The target is a DUF4783 domain-containing protein from Bacteroidota.

Target sequence: MKSACGYKEMYYFCFEKNKIIMLYKIKNRTSILGILFTLIYLALGNGETIAQNESQNTIMEITNAFKGSDEKKLALLFNSTIDLELPGTDGSYSKTQSEVIMRDFFNKYKLNSFVLNHDGSSNDGSKYMIGTYKTEGIELRIYILLKMKDKKLLIHQIQIEEG

Starting binder sequence: DVMILFEAFLRLRRRVARKKRELAALEAQGPEAGNSPRGRQLRERIRDLEAIAETMYEEIMASLRRQSQ

Backbone model:
């Protein structure tokens, strides 16, 4: 159902929790949102880098692998089986197959820049990354799911969509 | 940045909805198709994505609560 056919289901999920409606109702005054973004940026980044752990090292290694178009470095961090959802590819693949798929991706979509926009973690030790991969004429959003396995944080899913 | 996270949350919800429709279409073909390797993959992927969406939602709400305090 959804009157929200062309409309995202944003209201449906967020409406049930009520708190998100507040964000939408703020009249979208940019000054409030600008202050929010500034405060969140400061809270997220500046005070806690030394207490970072092997998970932040893994996130940085993945970021650097994308910045270098380096499928071999990415593959060092793959779980034995990876779910890949890329343009033209949707399936579950071995570590070796996934390395080839990512090599082909980097060859097809030549990198102009990669930026890590956000990373987060859940209570069970899973983490996710949101990045922006700019290529000639196209901007791609990269979503990466990391799960802890045997005390190592490994890539379990990569999804790439046009932004 | 809460706006980037909110956008990612909305896109994730759309991905989950697409995969649920794909799973429903597969299940409509019969029990054998619904229990196929693809059907099992879809269920697991949906479960993982919904867990991430809940985490994103909690991060967004925590940020909004700090603002309103």
């Amino acid at each position: 159902m959804k009157s929200a056919c062309g409309y995202k289901e944003m209201y449906y999920f967020c409406f049930e929790k009520n708190k998100i409606i507040m964000l939408y109702k703020i009249k979208n005054r940019t000054s409030i949102l600008g202050i929010l973004f500034t405060l969140i940026y400061l809270a997220l980044g500046n005070g806690e880098t030394i207490a970072q752990n092997e998970s932040q090292n893994t996130i940085m290694e993945i970021t650097n692998a994308f910045k270098g178009s380096d499928e071999k470095k990415l593959a060092l961090l793959f779980n034995s089986t990876i779910d890949l959802e890329l343009p033209g590819t949707d399936g579950s693949y071995s570590k070796t197959q996934s390395e080839v798929i990512m090599r082909d991706f980097f060859n097809k979509y030549k990198l102009n820049s990669f930026v890590l926009n956000h990373d987060g973690s859940s209570n069970d030790g899973s983490k996710y990354m949101i990045g922006t991969y700019k290529t000639e004429g196209i901007e791609l959003r990269i979503y990466i799911l990391l799960k802890m396995k045997d005390k190592k944080l490994l890539i379990h899913q990569i999804q790439i969509e046009e932004g | 940045d809460v706006m980037i996270l909110f956008e990612a949350f909305l896109r994730l919800r759309r991905r989950v909805a697409r995969k649920k429709r794909e799973l429903a279409a597969l299940e409509a073909q019969g029990p054998e198709a619904g229990n196929s390797p693809r059907g099992r993959q879809l269920r697991e992927r949906i479960r993982d994505l919904e867990a991430i969406a809940e985490t994103m939602y909690e991060e967004i709400m925590a940020s909004l609560r700090r603002q309103s305090q």

Every structure and every effect on binding described here is computed, not measured.

## Variant R15N

With R15N in place, the binder is predicted to hold the target about as tightly as before. On the binder's first helix, R15 forms a salt bridge with target E161 and both packs against and hydrogen-bonds to target Q159. The shorter, neutral asparagine keeps only the hydrogen bond. The pose shifts and adds packing elsewhere, which may compensate. The starting design remains the parent sequence.

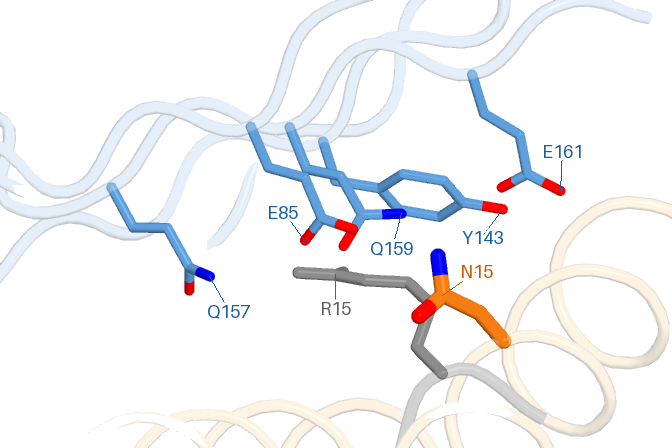
R15N near target E85, Q159 and E161, with the old side chain gray, the new one orange and target residues blue. The close-ups each come from a single predicted structure, whose polar contacts are dashed; the description keeps to bonds found in a majority of the models.

## Variant D1Y+K19N+R45S

For D1Y+K19N+R45S, predicted binding is weaker than that of the parent sequence. Binder D1 only grazes the target, but K19 pairs with target E85, and R45, on the third helix, with target D83 and D90. Removing positive charge opposite this acidic patch is a plausible cause, but the variant cannot be placed reliably and no single substitution can be blamed. It is dropped.

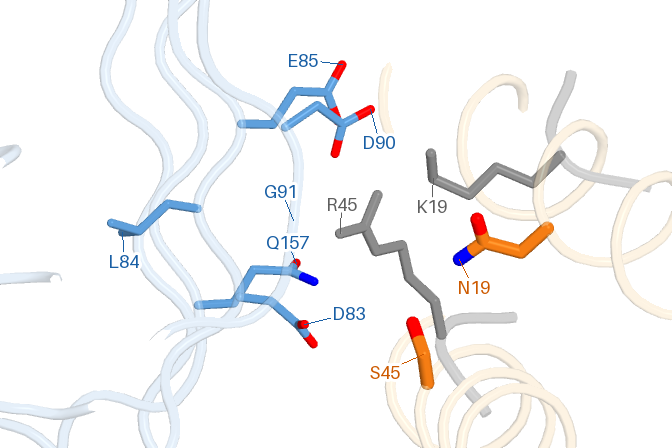
R45S and K19N near target D83, E85 and D90.

## Variant R11E

With R11E, predicted affinity stays about level. Binder R11 pairs with target E161. In a shifted pose, the glutamate pairs with target R141 instead and hydrogen-bonds to target Y143, but lies close to the like-charged E161. Either charge can thus find a partner here. The parent sequence is unchanged.

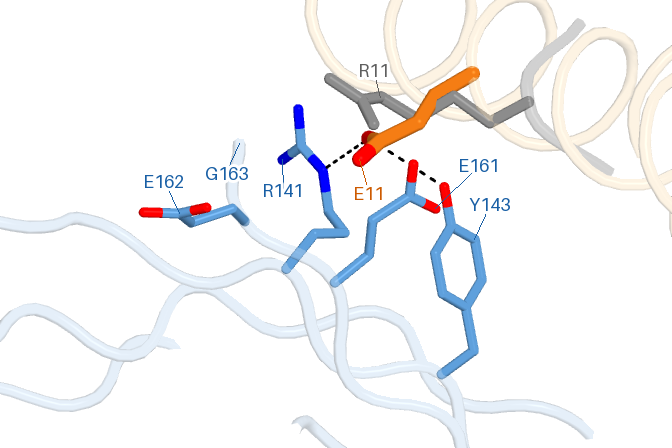
R11E near target R141, Y143 and E161.

## Variant L5T+F6A+R18Q

Introduced together, L5T+F6A+R18Q are a neutral change for predicted binding. Binder position 5 gives up its packing on target H118 and Y128, position 6 leaves target M10, and position 18 loses its salt bridges to target E85 and E161. The pose shifts and binder R15 settles against target Y143, but the contacts do not fully explain why the losses cost so little. The variant is not kept.

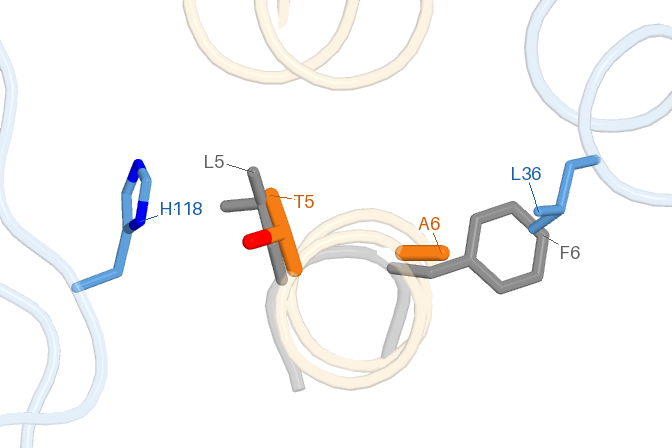
F6A and L5T near target L36 and H118, with the old binder overlaid on the new pose.

## Variant A17L

Once A17L is made, the binder is expected to bind much as before. Neither alanine nor leucine at this first-helix position touches the target consistently, so the added hydrophobic bulk has no apparent partner. The pose shifts, and the parent sequence stays.

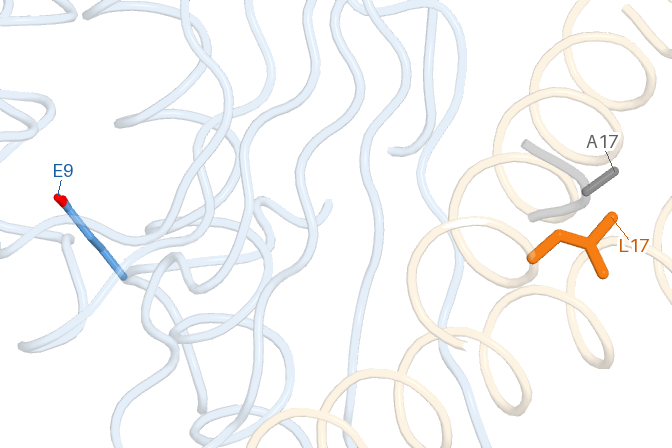
A17L with target E9.

## Variant R14D

The R14D variant has predicted binding on par with the parent sequence. Binder position 14 has no lasting target contact with either charge, which probably explains why the reversal is tolerated despite a shift in pose. It is not carried forward.

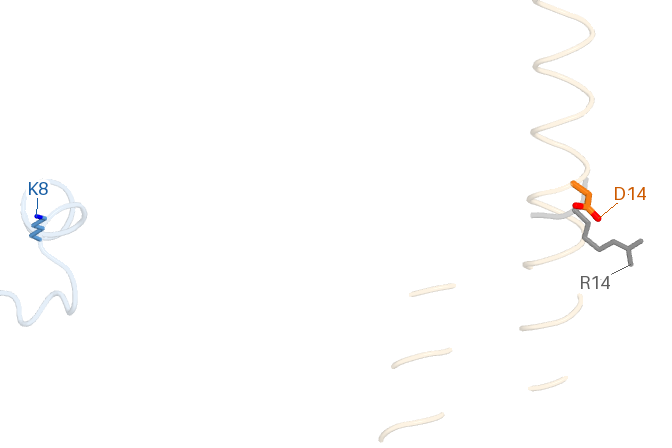
R14D with target K8.

## Variant A51I

With A51I, affinity is predicted to increase. On the third helix, A51 makes no regular contact, whereas the larger isoleucine packs against D124 in a target loop. The pose also shifts, letting binder R11 pack on target E161 and hydrogen-bond to the backbone of target E162. Both effects may contribute. This variant becomes the parent sequence.

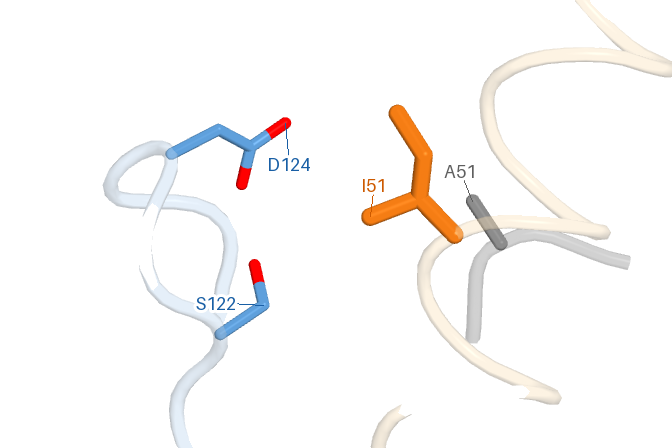
A51I near target S122 and D124.

## Variant R15N on the I51 background

Introduced into this binder, R15N is a setback for predicted binding. R15 now forms a salt bridge with target E85 and hydrogen bonds with target Q157 and Q159, while asparagine manages only a hydrogen bond to E85. The previously neutral substitution probably costs more because arginine does more in this pose. R15 stays.

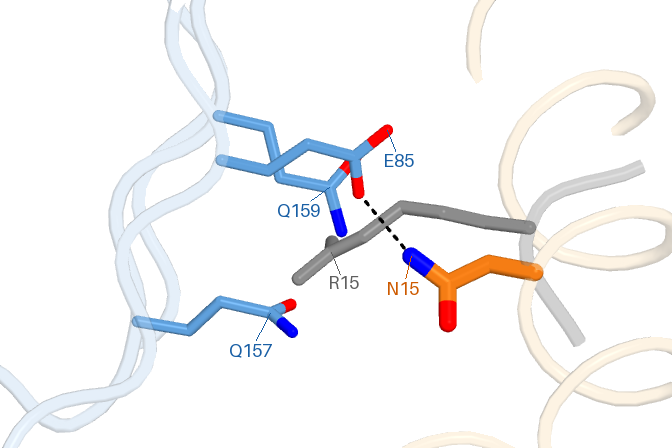
R15N near target E85, Q157 and Q159.

## Variant D1S+E44A+I52V

Carrying D1S+E44A+I52V, the binder is predicted to bind about as well as before. Binder position 1 stays off the target, A44 loses the salt bridge to target K147, and the smaller V52 keeps target Y128 but no longer reaches target L145. These lost contacts appear dispensable in this combination. The parent sequence is retained.

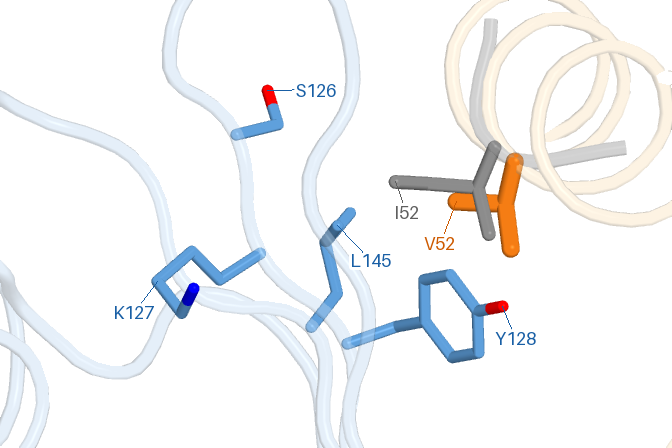
I52V near target Y128 and L145.

## Variant R11D+R15N+I52T

For R11D+R15N+I52T, predicted binding is stronger than that of the parent sequence. Binder D11 exchanges the arginine's salt bridge to target E161 for one to target R141, and its backbone hydrogen-bonds to target Q159. N15 lacks the salt bridge to target E85 but hydrogen-bonds to both E85 and Q159. T52 keeps target Y128, leaves target L145, and packs against target Y143, to which its hydroxyl allows a hydrogen bond.

The shorter polar side chains may fit the target's strands better as a set, although none can be credited alone. All three enter the parent sequence, including the R15N that was just unfavorable by itself.

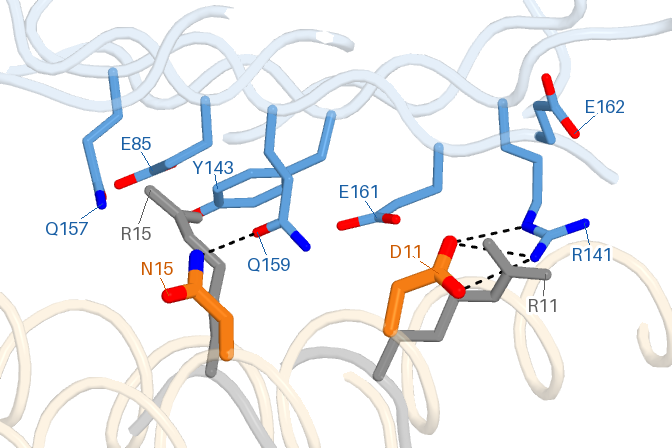
R11D and R15N near target E85, R141, Q159 and E161.

## Variant D11R+L12I+V16I

With D11R+L12I+V16I, predicted affinity falls sharply. Binder R11 returns to target E161 and abandons target R141, and binder E7 also loses its packing on R141. I12 packs on target Y143 as leucine did, and position 16 stays out of contact. The charge reversal is the likeliest cause, though the isoleucines, which suit helices less well than leucine, are not tested separately. The variant is discarded.

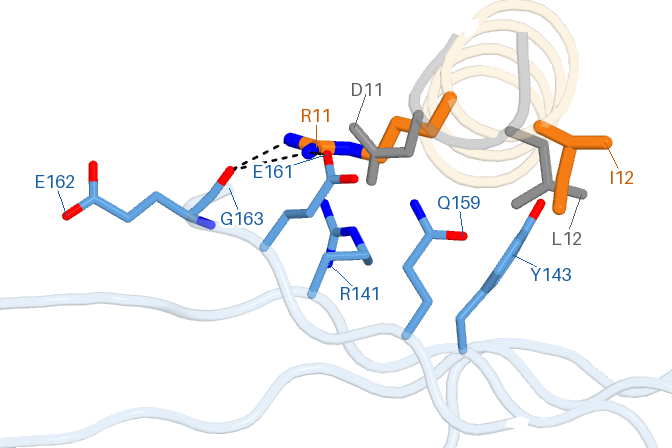
D11R and L12I near target R141, Y143 and E161.

## Variant A8L+K19R+D48N

Taken together, A8L+K19R+D48N are a setback for predicted binding. Binder A8 packs on target I130, but leucine only brushes it and the pose shifts. R19 keeps target E85 while exchanging target D83 for E161. Neutral N48 loses the salt bridge to target K147 and hydrogen-bonds to target Q157. Crowding at position 8 or lost charge at position 48 could be responsible. None is kept.

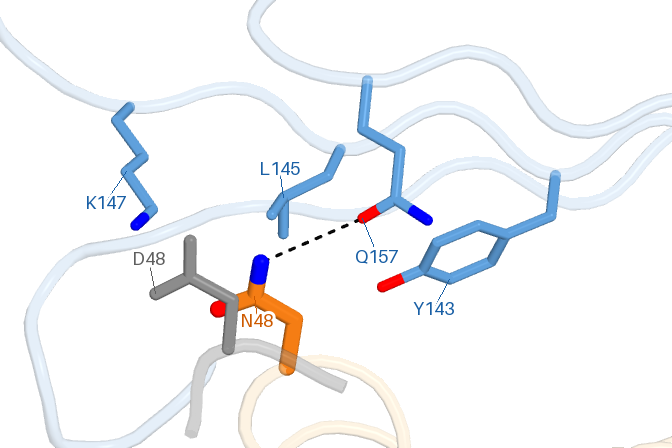
D48N near target L145, K147 and Q157.

## Variant T55P

Once T55P is made, the binder is predicted to hold the target more loosely. Binder T55 packs against and hydrogen-bonds to target S122, and proline keeps the packing without that bond. A turn further along, binder E59 loses its hydrogen bonds to target H118 and Y128, suggesting that proline, which lacks a backbone NH, disturbs the third helix. T55 is retained.

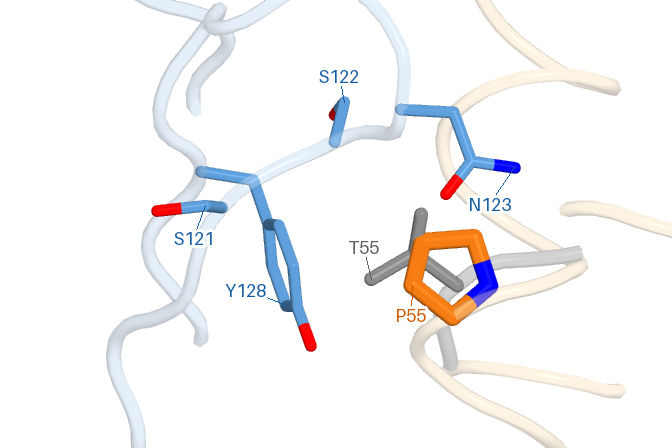
T55P near target S122, N123 and Y128.

## Variant K19E

The K19E variant has far weaker predicted binding than the parent sequence. Binder K19 forms salt bridges with target D83 and E85. Glutamate has no stable contact, and the binder takes a different pose, probably because like charges now repel at the acidic patch. K19 stays.

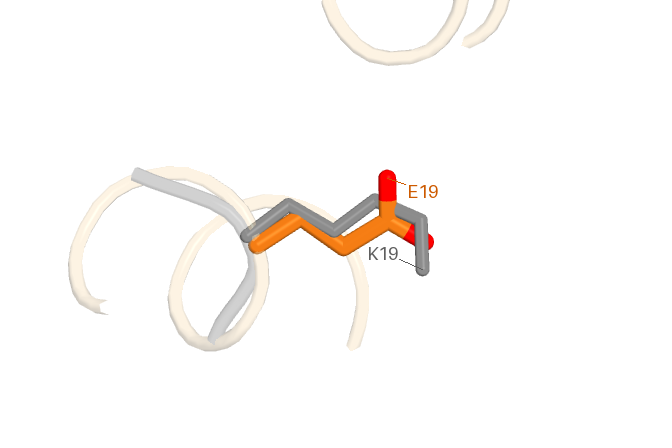
K19E, with the old binder overlaid on the new pose and no target residue near enough to draw.

## Variant R45I

With R45I, affinity is expected to rise. In this parent sequence, binder R45 packs on target D83 without its original salt bridges and lies near the like-charged target K147. Isoleucine keeps the packing without that charge, and its backbone hydrogen-bonds to target Q157. Binder K19 also gains a salt bridge to target D90. Relief of repulsion plausibly contributes, and R45I joins the parent sequence.

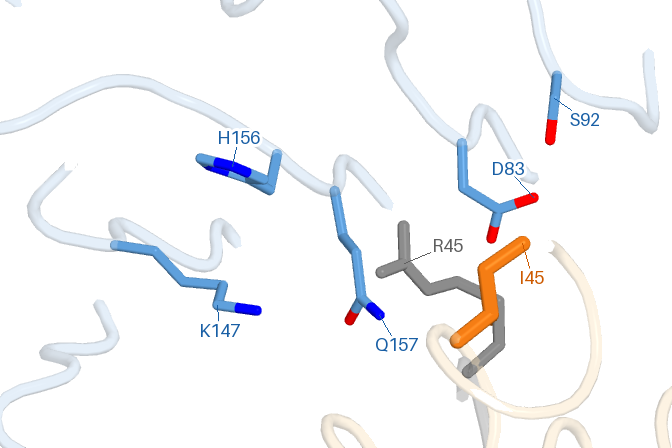
R45I near target D83, K147 and Q157.

## Variant D11F

Introduced into this binder, D11F is a large setback for predicted binding. Phenylalanine packs on target Y143, Q159 and E161, but the aspartate's salt bridge to target R141 and backbone hydrogen bond to Q159 disappear. This single substitution suggests that aromatic packing cannot replace those polar contacts, even though it removes a negative charge beside E161. D11 remains.

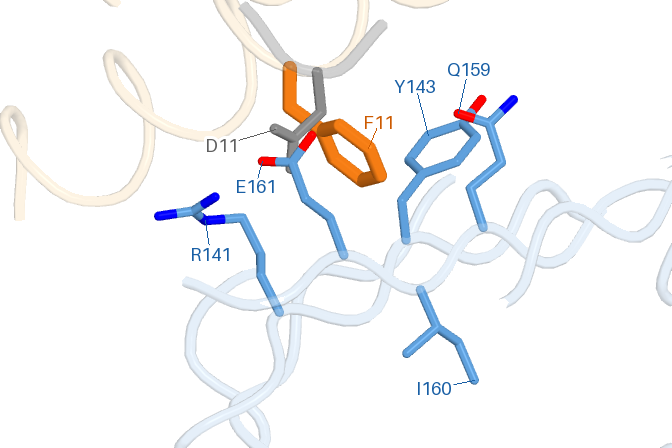
D11F near target R141, Y143, Q159 and E161.

## Variant D48G

With D48G in place, the binder is predicted to bind much more loosely. Binder D48 packs on target L145 and K147 and forms a salt bridge with the latter. Glycine hardly reaches the target, and across the interface binder D11 loses contacts with target Q159 and E161. Both the missing side chain and a more flexible helix probably matter. The substitution is dropped.

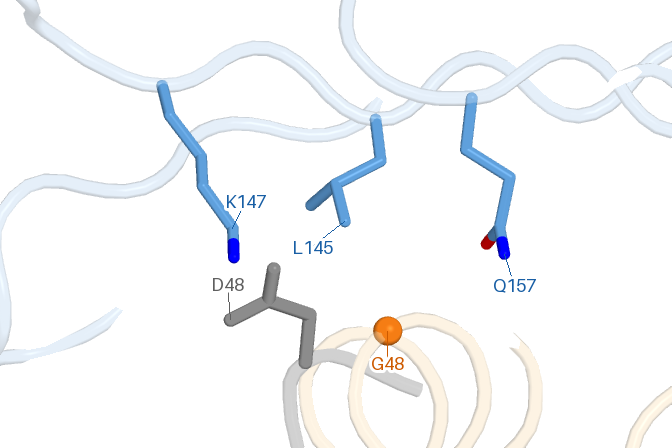
D48G near target L145, K147 and Q157.

## Variant A8Y+L49P+T55E

For A8Y+L49P+T55E, predicted binding is far weaker than that of the parent sequence. Binder A8 rests on target I130, L49 on target Y143 and Q157, and T55 on target S122. None of their replacements stays in contact, and the pose is different. A bulky tyrosine in a tight space or a proline within the helix could each do this, and the effect of E55 cannot be separated. The variant is not kept.

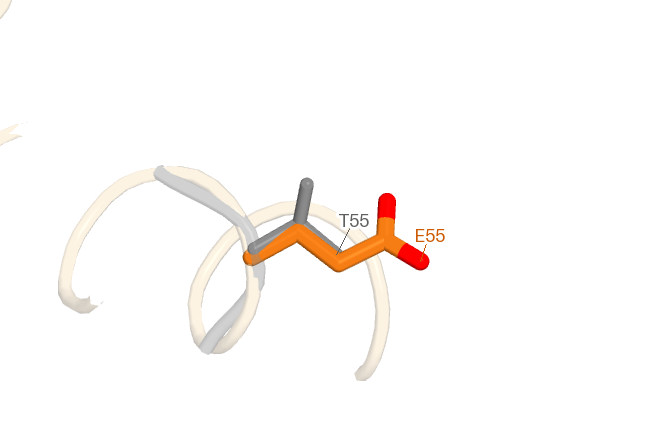
T55E, with the old binder overlaid on the new pose and no target residue near enough to draw.

## What the target wants from a binder

The best design carries R11D+R15N+R45I+A51I+I52T. It is predicted to bind far better than the starting design, with a confidently modelled interface.

Final binder sequence: DVMILFEAFLDLRRNVARKKRELAALEAQGPEAGNSPRGRQLREIIRDLEITAETMYEEIMASLRRQSQ

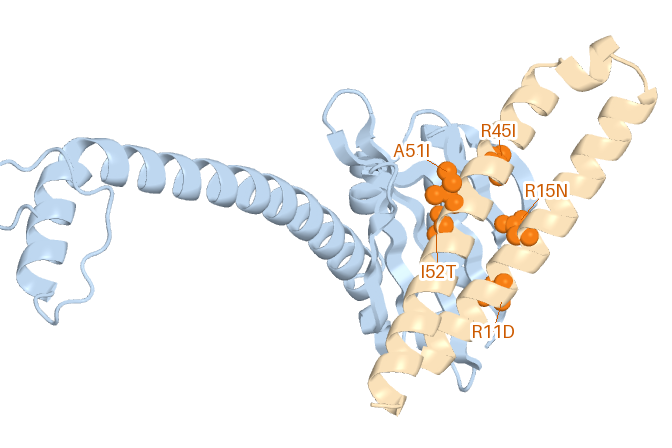
The final complex, with the target pale blue, the binder pale orange and side chains that differ from the start as orange spheres.

The predictions favor two helices lying across the target's strands, with charges matched locally. The clearest preferences are for binder D11 opposite target R141, K19 opposite the acidic target D83, E85 and D90, and D48 against target K147 and L145.

Isoleucine is favored at binder positions 45 and 51, packing on target D83 and D124, so a nearby acid does not always call for a basic partner. Binder T55 offers a hydroxyl to target S122. Binder N15 and T52, facing target Q159 and the target tyrosines Y128 and Y143, are favored only as a set with D11. Binder L12, L49 and M56 also pack around Y143, and a small residue at position 8 appears to suit target I130.

The predictions argue against an acid at binder position 19, phenylalanine at 11, glycine or proline in the third helix and, less certainly, bulk at 8 or a return to arginine at 11. Position 15 shows why a substitution needs reassessing whenever the pose or its neighbors change.